Changing an antibody against a bacterial AsnC/Lrp domain protein

The surface this antibody covers runs from helices, across a loop bearing an exposed aspartate, to strands that offer backbone hydrogen bonds and charged side chains. It belongs to a bacterial transcription regulator AsnC/Lrp ligand binding domain-containing protein.

Target sequence: MATRAYILIEAAVGKAKPVAEGVANMTFPNARVVSVDAVTGPYDAIALLEGDDLDRVGTAITDGIQQVDGVQRTTTCLVVKLG

Starting antibody Fv: VH: EVQLVESGGGLVQPGGSLRLSCAASGFLFKKYAMNWVRQAPGKGLEWVGEITSKLLDYTTHYAESVKGRFTISRDDSKNSLYLQMNSLKTEDTAVYYCARLRINVSNDPGKPPPIPPWGQGTTVTVSS VL: DIVMTQTPLSLSVTPGQPASISCKSSQSLLDSRGYNKLNWVLQKPGQSPQRLIYEASNRFSGVPDRFSGSGSGTDFTLKISRVEAEDVGVYYCMQDLEPPTFGQGTKLEIK

The two are predicted to dock like this:
């Protein structure tokens, strides 16, 4: 697993819990949801994805997370090594 | 190809009933809230109502003008959306569209969302 | 319900000239995150509606950049920098802060 990304999720009002649950239950052949948490602040949930490459992570966002009812917007933060 | 195709429109007398259908293809229908929007002859667009996905418990919401008379339902196994219209009035005369109104927005650069689909519409005429 | 008021209701434009349509809402369309929940919709003659602009100023995929939206809160504007024959139709503003409501429409014609 070479690529990790945090996906910042904005959900419809009052829908953070069902959105986080819907994201947590997704499966993909070449990517996985490592974790998803409902959070306070400007976002409603944060998911950690891990995939073989950027393309696999991108597909999990587009065909997975964004398809969950109640998801309004996603922001992708790729994990990078600094140093 | 993403498609929404409405059917079931026709001529009906005031006080009558009619059931509209919308067949969806080319996207994960069961994952989306679905909407009905109508347009009276020579008039603007009016939202009629929505039904959410199974994840959100199939909750329905209606415009005040149709509340109590119209019922939205769906059958995810058939990729179909329905509008049951009862106690029809002449002001319900319109073209009825099914539509997916939710957009898949990403804050990531260079990825504007695709235009969400609308059907071609089906005409309902309520006239004595 | 949030009332959406458009001006003008009809607009006749020479090809190549700019066009401007105003939309005012009865209450602020800013959501809790600061996004303006305002959309512009075009219905070309004989076609189903299609959305051009979301969140006041963002174009959907495939929408030409001669279309631009601006404004915030209660006052919004759609501009077409150079009107083309294919731009004819009725333009609606639509709010999606609450259950959707539409403006009355602005009919754009070529003179």
């Amino acid at each position: 697993m070479a690529t990790r990304a945090y996906i910042l999720i904005e959900a419809a009002v009052g829908k953070a819990k069902p959105v986080a649950e819907g994201v947590a239950n997704m499966t993909f052949p070449n990517a996985r949801v490592v974790s998803v948490d409902a959070v306070t602040g400007p976002y409603d949930a944060i998911a950690l994805l891990e995939g073989d490459d950027l393309d696999r992570v991108g597909t999990a966002i587009t065909d997975g997370i964004q398809q969950v009812d109640g998801v309004q917007r996603t922001t992708t933060c790729l994990v990078v090594k600094l140093g | 190809e993403v498609q929404l195709v409405e059917s079931g429109g026709g001529l009906v007398q005031p006080g009558g009933s009619l059931r509209l259908s919308c067949a969806a293809s080319g996207f994960l229908f069961k994952k989306y809230a679905m909407n009905w929007v109508r347009q009276a002859p020579g008039k603007g667009l009016e939202w009629v109502g929505e039904i959410t996905s199974k994840l959100l418990d199939y909750t329905t919401h209606y415009a005040e003008s149709v509340k109590g008379r119209f019922t939205i339902s769906r059958d995810d196994s058939k990729n179909s959306l329905y509008l049951q219209m009862n106690s029809l009035k002449t002001e319900d005369t319109a073209v009825y569209y099914c539509a997916r109104l939710r957009i898949n927005v990403s804050n990531d650069p260079g990825k504007p969302p695709p235009i969400p689909p609308w059907g071609q519409g089906t005409t309902v005429t309520v006239s004595s | 319900d949030i009332v959406m008021t458009q001006t003008p209701l009809s607009l006749s434009v020479t090809p190549g000239q700019p066009a401007s349509i105003s939309c005012k809402s009865s209450q602020s369309l800013l959501d809790s995150r600061g996004y303006n929940k305002l959309n512009w919709v075009l219905q070309k003659p004989g076609q189903s509606p299609q959305r051009l602009i979301y969140e006041a100023s963002n174009r959907f995929s495939g929408v030409p950049d001669r279309f631009s939206g601006s404004g915030s809160g209660t006052d919004f504007t759609l501009k077409i920098s150079r009107v083309e024959a294919e731009d004819v139709g009725v333009y609606y503003c639509m709010q999606d802060l609450e259950p959707p409501t539409f403006g009355q429409g602005t009919k754009l014609e070529i003179k």

Binder residues carry H: for the heavy chain or L: for the light chain, and residues without a prefix are the target's. Numbering is sequential along each chain rather than by an antibody scheme. Every structure and outcome here comes from computational prediction, with nothing measured in an assay. Each variant is made from, and compared with, the parent sequence, meaning the best design so far.

Problem: In what direction, if any, would L:E55Q move predicted binding?

Solution: Sharply downward. L:Glu55 in CDR-L2 forms a salt bridge with target Arg73, and with glutamine there the complex cannot be modelled reliably. Glutamine is similar in size but neutral, which suggests that the negative charge matters.

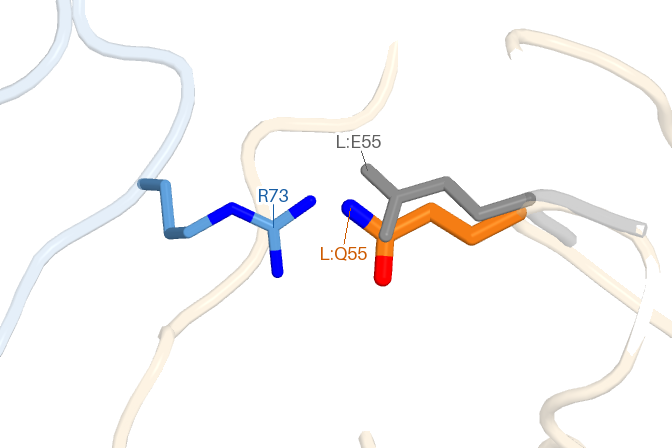
L:E55Q is overlaid on the parent pose beside Arg73, with the old side chain gray, the new one orange and the target residue blue. Here and below, any dashes link polar atoms that lie close in one sampled model; a bond that most other predictions lack is treated as absent in the text.

Problem: Is the L:R33E variant predicted to clear the bar set by the parent sequence?

Solution: No, it falls far short. L:Arg33 in CDR-L1 makes salt bridges with target Glu10 and Asp44. The variant has no dependable placement on the target, plausibly because glutamate turns that attraction into repulsion.

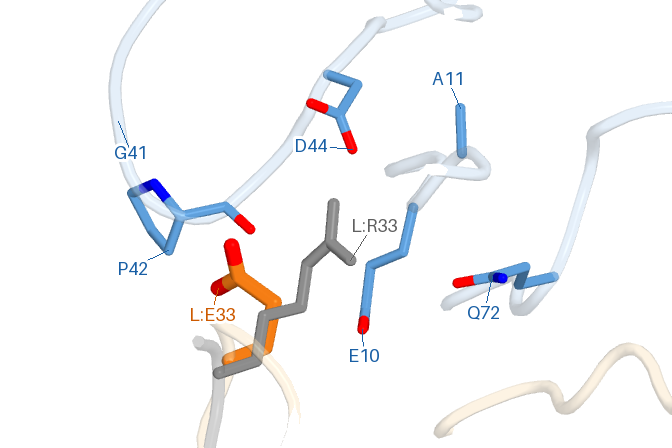
L:R33E is overlaid on the parent pose near target Glu10, Pro42 and Asp44.

Problem: Would H:V105Y + L:Y35W be expected to bind better or worse than the parent sequence?

Solution: Worse. In CDR-H3, H:Tyr105 keeps valine's contacts with target Arg73 and Thr74 and adds a backbone hydrogen bond to Gln72. In CDR-L1, L:Trp35 still rests on Arg73 but lacks tyrosine's hydrogen bonds to Glu10 and Arg73. H:Leu28 also leaves Gln67. The missing hydroxyl may be the cost, but neither change is tested alone.

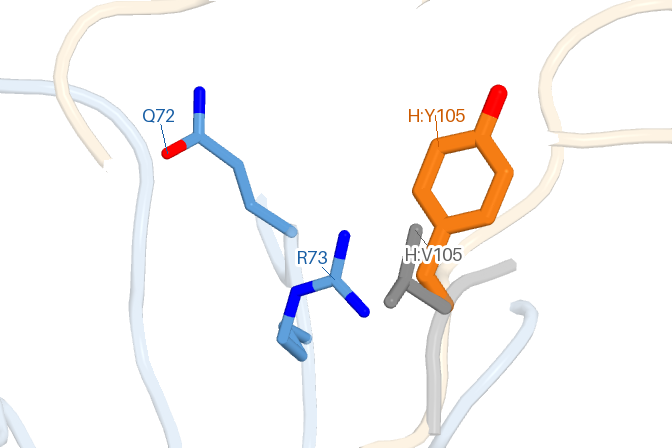
H:V105Y is shown with target Gln72 and Arg73.

Problem: Which way, if at all, would H:N107D shift computed binding?

Solution: Steeply downward. H:Asn107 in CDR-H3 hydrogen-bonds to target Arg73 and Thr75 and pairs with the Thr74 backbone. Aspartate might seem a natural partner for Arg73, yet no trustworthy complex emerges. The site may need the amide's hydrogen-bond donor, or nearby Glu10 may repel an acid.

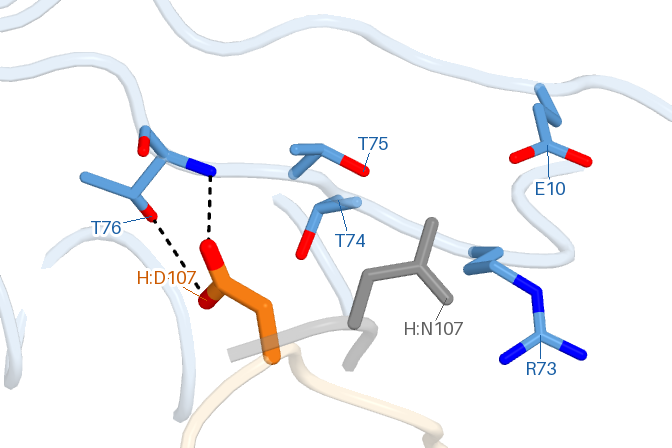
H:N107D is shown with target Glu10, Arg73, Thr74 and Thr75.

Problem: Does the H:Y32V variant at least equal the parent sequence in predicted binding?

Solution: Yes, it surpasses it and becomes the parent sequence. H:Tyr32 in CDR-H1 lies against target Gln67 and hydrogen-bonds to it, whereas valine only grazes it. H:Arg100 now bonds to Gln67, and H:Asn104 to the Val68 backbone. The smaller residue may let its neighbours settle more favorably, even though the H:Arg102 salt bridge to Asp69, the L:Tyr35 bond to Glu10 and the H:Lys31 contact with Gln67 disappear.

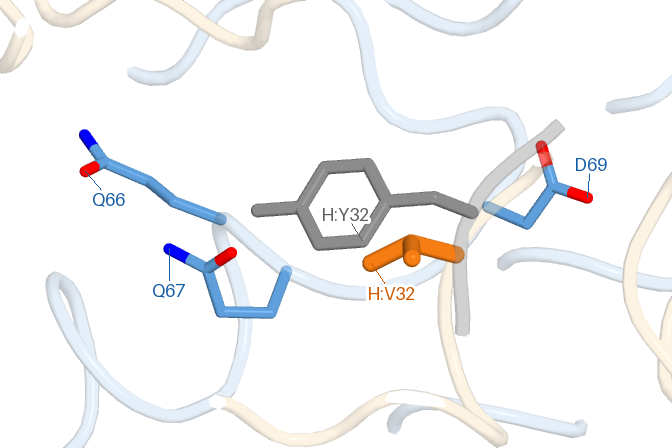
H:Y32V is shown with target Gln66, Gln67 and Asp69.

Problem: Is modelled binding better or worse with H:I103W?

Solution: Worse. H:Ile103 in CDR-H3 only brushes target Gln72, and tryptophan only brushes Gln67, while H:Asn104 gains contact with Gln72. These contacts do not explain the decline.

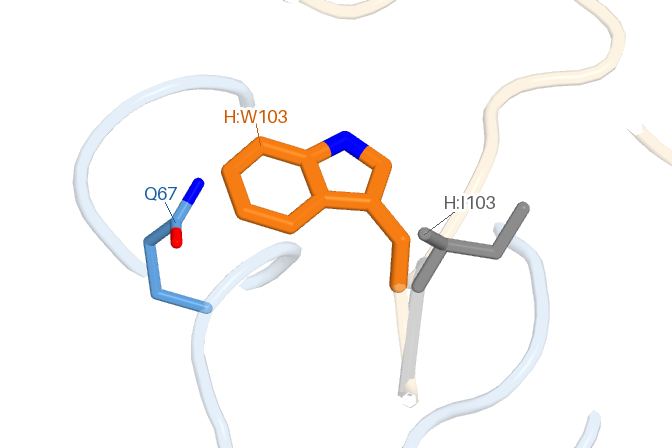
H:I103W is shown with target Gln67.

Problem: In what direction, if any, would L:R33N move predicted binding?

Solution: Downward. Asparagine still touches target Glu10 and hydrogen-bonds to it, but arginine's salt bridges to Glu10 and Asp44 are gone, as is the L:Tyr35 bond to Arg73. With a neutral residue worse and an acidic one far worse, this acidic patch appears to favor a positive partner.

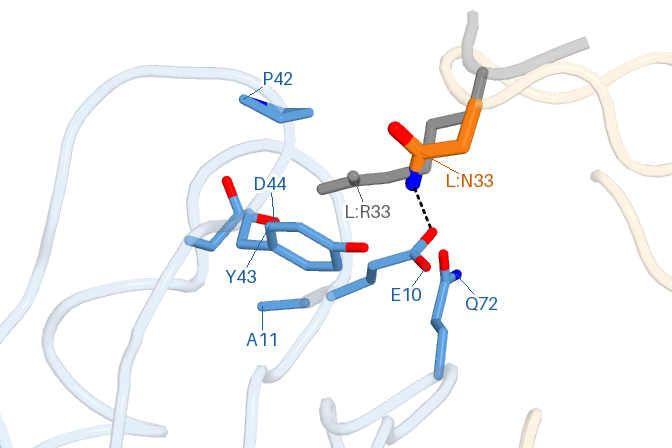
L:R33N is shown with target Glu10, Pro42 and Asp44.

Problem: Is H:L56K + H:N104W expected to hold up against the parent sequence?

Solution: No, it falls far below. H:Leu56 in CDR-H2 sits against target Lys15, Pro18 and Asp69, while H:Asn104 in CDR-H3 bonds to the backbone of Gln66, Val68 and Val71. The variant's placement is too uncertain to read. Lysine may repel Lys15 and tryptophan may crowd the backbone, but their effects cannot be separated.

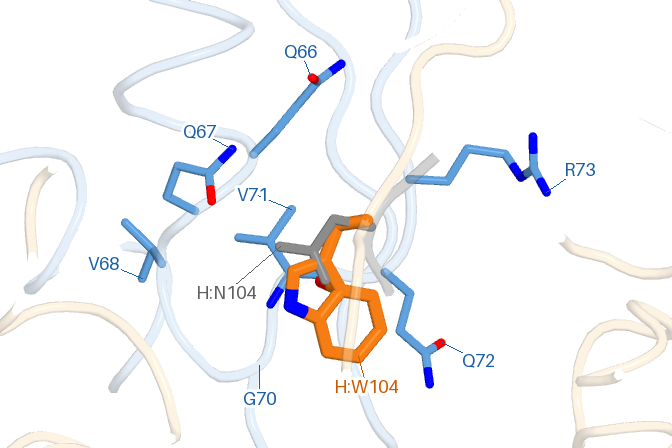
H:N104W is shown with target Gln66, Val68, Val71 and Gln72.

Problem: Would the H:L56N variant be predicted to bind better or worse than the parent sequence?

Solution: Far worse. Asparagine gains hydrogen bonds to target Lys15 and Asp69 but gives up leucine's contact with Pro18, and H:Asn104 loses its bond to Val68. Polar bonds, which compete with water, probably repay little of the cost of uncovering the nonpolar proline ring.

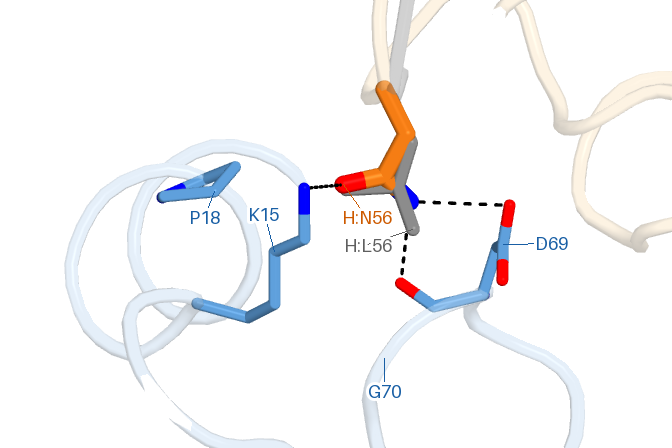
H:L56N is shown with target Lys15, Pro18 and Asp69.

Problem: Where, if anywhere, would H:K31Y take computed binding?

Solution: Upward, and the change is carried forward. Like lysine, H:Tyr31 in CDR-H1 touches target Met26 and pairs with the Asp69 backbone, but it also reaches Val68. An aromatic ring likely covers this hydrophobic patch more fully than a flexible, charged chain.

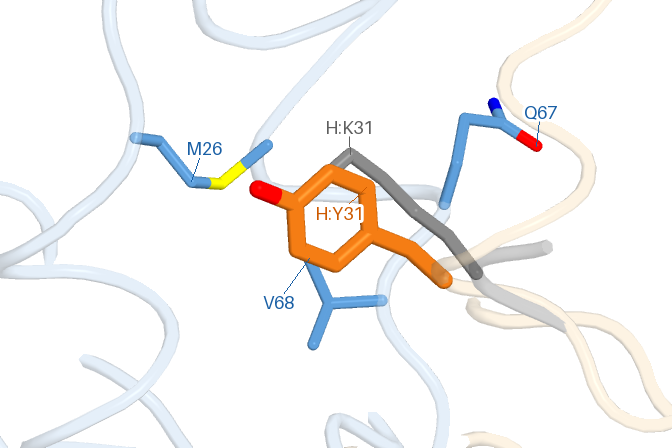
H:K31Y is shown with target Met26, Gln67 and Val68.

Problem: Does the H:Y31T variant reach the predicted standard of the parent sequence?

Solution: No, it falls short. Threonine keeps the backbone bond to target Asp69 but loses tyrosine's packing against Met26 and Val68, apparently being too short to reach them. Elsewhere, L:Arg33 trades a bond to the Pro42 backbone for one to Gln72.

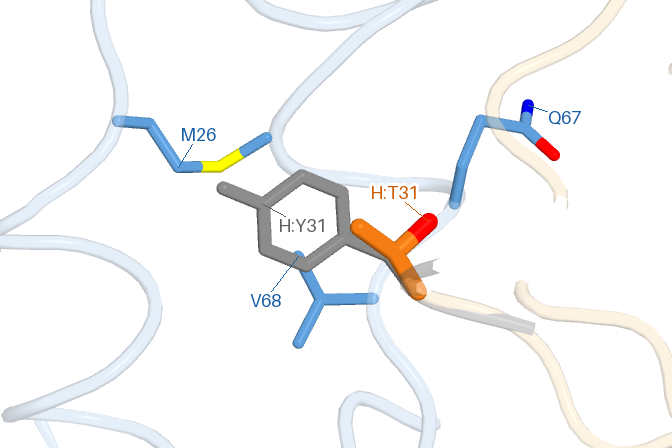
H:Y31T is shown with target Met26, Gln67 and Val68.

Problem: Is H:Y31M + H:D108Y modelled to bind better or worse than the parent sequence?

Solution: Worse. H:Met31 keeps contact with target Val68 but loses Met26. In CDR-H3, H:Tyr108 exchanges aspartate's hydrogen bonds to Thr76 for a bond to the Leu54 backbone and new packing against Gly58 and Ile61. H:Asn104 and H:Ser106 gain contacts, but H:Asn107 loses its bonds to Arg73 and Thr75. The wider reach may disturb the hold on the strand, though either change could be responsible.

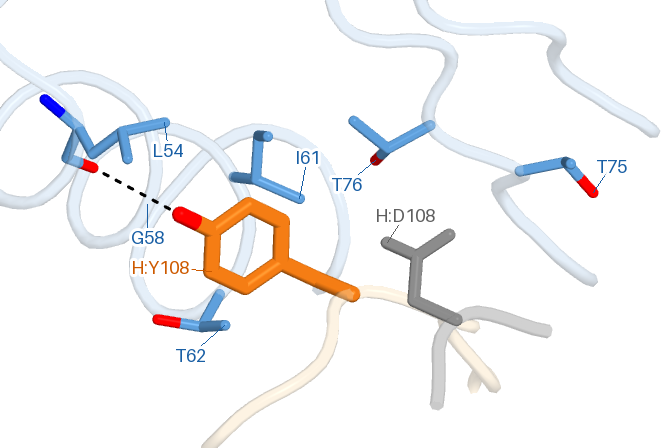
H:D108Y is shown with target Leu54, Gly58, Ile61 and Thr76.

Problem: In what direction, if any, would H:S53L + H:N104L move expected binding?

Solution: Far downward. H:Ser53 in CDR-H2 hydrogen-bonds to target Asp69, and H:Asn104 to the backbone on either side of it. Leucine side chains cannot make such bonds, and no reliable bound arrangement is found. Lost polarity or crowding at either position could be the cause.

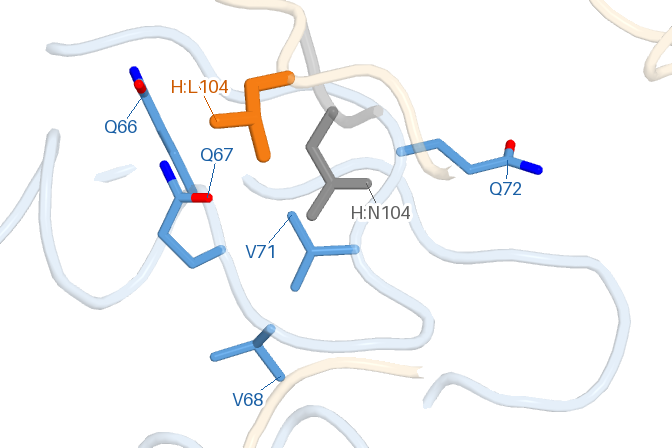
H:N104L is overlaid on the parent pose near target Gln66, Val68 and Val71.

Problem: Is H:N104S + L:S32H predicted to bind at least as well as the parent sequence?

Solution: Yes, it does better, and both changes are kept. H:Ser104 still nestles against target Gln66, Val71 and Gln72, without asparagine's bonds to the backbone. L:His32 in CDR-L1 reaches Val13, where serine has no lasting target contact. The gain could come from this added packing, an easier fit for H:Ser104, or both.

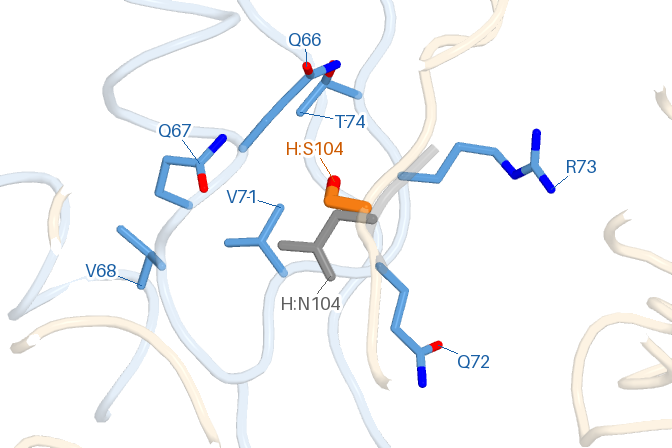
H:N104S is shown with target Gln66, Val71 and Gln72.

Problem: Would computed binding be better or worse with H:L56Q + H:S104M?

Solution: Much worse. H:Gln56 hydrogen-bonds to target Lys15 and the Asp69 backbone but lets go of Pro18. H:Met104 touches Gln67 while losing serine's contact with Gln72. The uncovered proline echoes H:L56N, although methionine's bulk may also contribute.

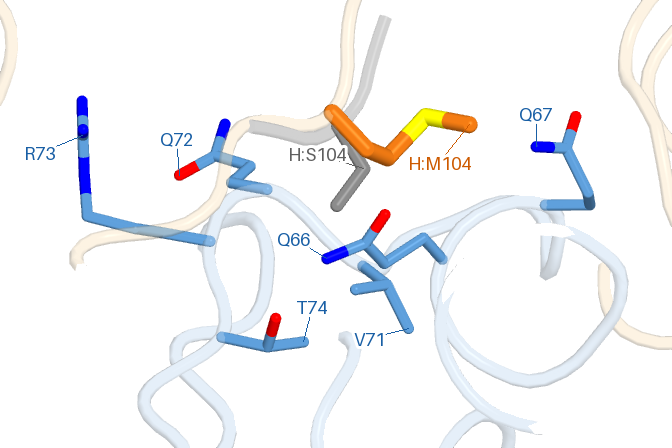
H:S104M is shown with target Gln66, Gln67, Val71 and Gln72.

Problem: Which way, if at all, would H:L55W + H:L56M shift predicted binding?

Solution: Upward, and both changes enter the parent sequence. In CDR-H2, H:Trp55 extends leucine's footprint from target Pro18 and Gly22 along the helix to Glu21 and Asn25. H:Met56 retains Pro18 and Asp69 and adds Lys15, while H:Tyr31 gains a hydrogen bond to Asn25. Broader packing with the proline still covered is a likely reason, though the credit belongs to the pair.

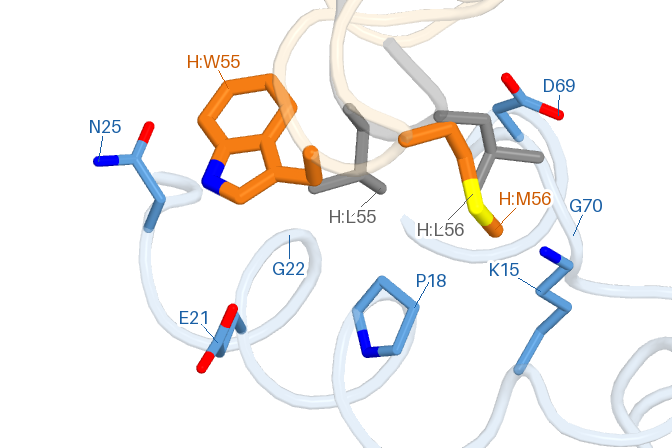
H:L55W + H:L56M is shown with target Lys15, Pro18, Glu21, Gly22, Asn25 and Asp69.

Problem: Does H:T52R + H:M56H clear the parent sequence's bar for modelled binding?

Solution: Yes, it roughly matches it, so the parent sequence stays. H:Thr52 in CDR-H2 hardly meets target Asp69, whereas arginine forms a salt bridge with it. However, the arginine lies near positive Lys15, and H:Ser53 loses a bond to Asp69. H:His56 preserves methionine's packing, including Pro18, and bonds to the Asp69 backbone. The gains and costs may cancel.

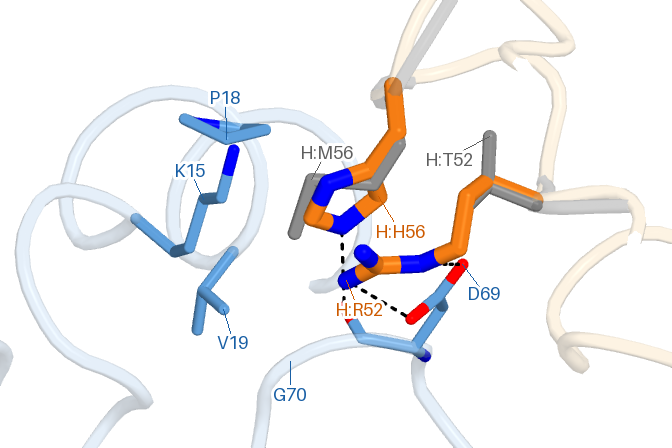
H:T52R + H:M56H is shown with target Lys15, Pro18 and Asp69.

Problem: Would the L:K37R variant be expected to bind better or worse than the parent sequence?

Solution: Neither; it is about the same and is not kept. At this CDR-L1 position, lysine and arginine both only skim target Gln72, so a swap that preserves charge probably has little to act on.

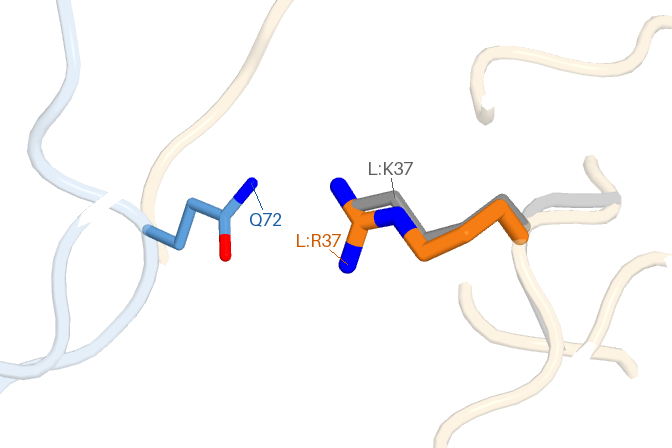
L:K37R is shown with target Gln72.

The best design overall carries H:K31Y + H:Y32V + H:L55W + H:L56M + H:N104S + L:S32H. It is predicted to bind far better than the starting antibody, and its interface is modelled with confidence.

Final sequence: VH: EVQLVESGGGLVQPGGSLRLSCAASGFLFKYVAMNWVRQAPGKGLEWVGEITSKWMDYTTHYAESVKGRFTISRDDSKNSLYLQMNSLKTEDTAVYYCARLRISVSNDPGKPPPIPPWGQGTTVTVSS VL: DIVMTQTPLSLSVTPGQPASISCKSSQSLLDHRGYNKLNWVLQKPGQSPQRLIYEASNRFSGVPDRFSGSGSGTDFTLKISRVEAEDVGVYYCMQDLEPPTFGQGTKLEIK

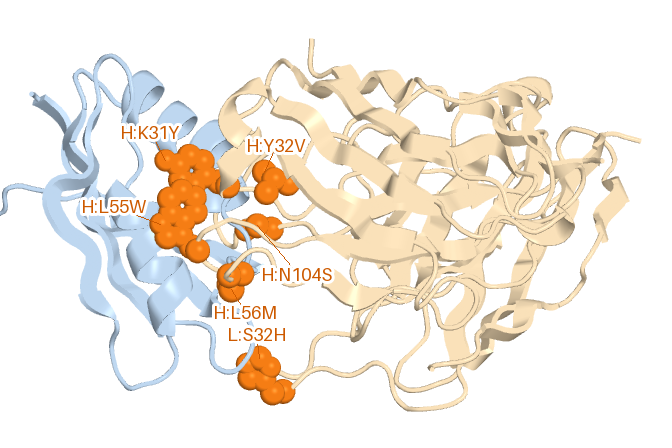
The whole final complex is shown with the target pale blue, the binder pale orange and the side chains that differ from the start as orange spheres.

On the target's strands, the predictions favor matched charges and hydrogen bonds: acidic L:Glu55 facing Arg73, basic L:Arg33 facing Glu10 and Asp44, and the neutral amide of H:Asn107 beside Glu10, Arg73 and Thr75. H:Val105 pairs with the strand backbone, L:Tyr35 bonds to Arg73 and H:Asp108 to Thr76, though these are changed only in combination.

Over the helices and loops, they favor packing: an aromatic ring at H:31 against Met26 and Val68, compact valine at H:32 beside Gln67, and a side chain at H:56 that covers Pro18, such as leucine or methionine. Paired changes also support broad tryptophan at H:55, small polar residues at H:53 and H:104, and histidine at L:32 against Val13.

The predictions disfavor removing the charges at L:33 and L:55, placing an acid at H:107, adding bulk at H:103 or, less certainly, H:104, and trading the cover over Pro18 for extra hydrogen bonds.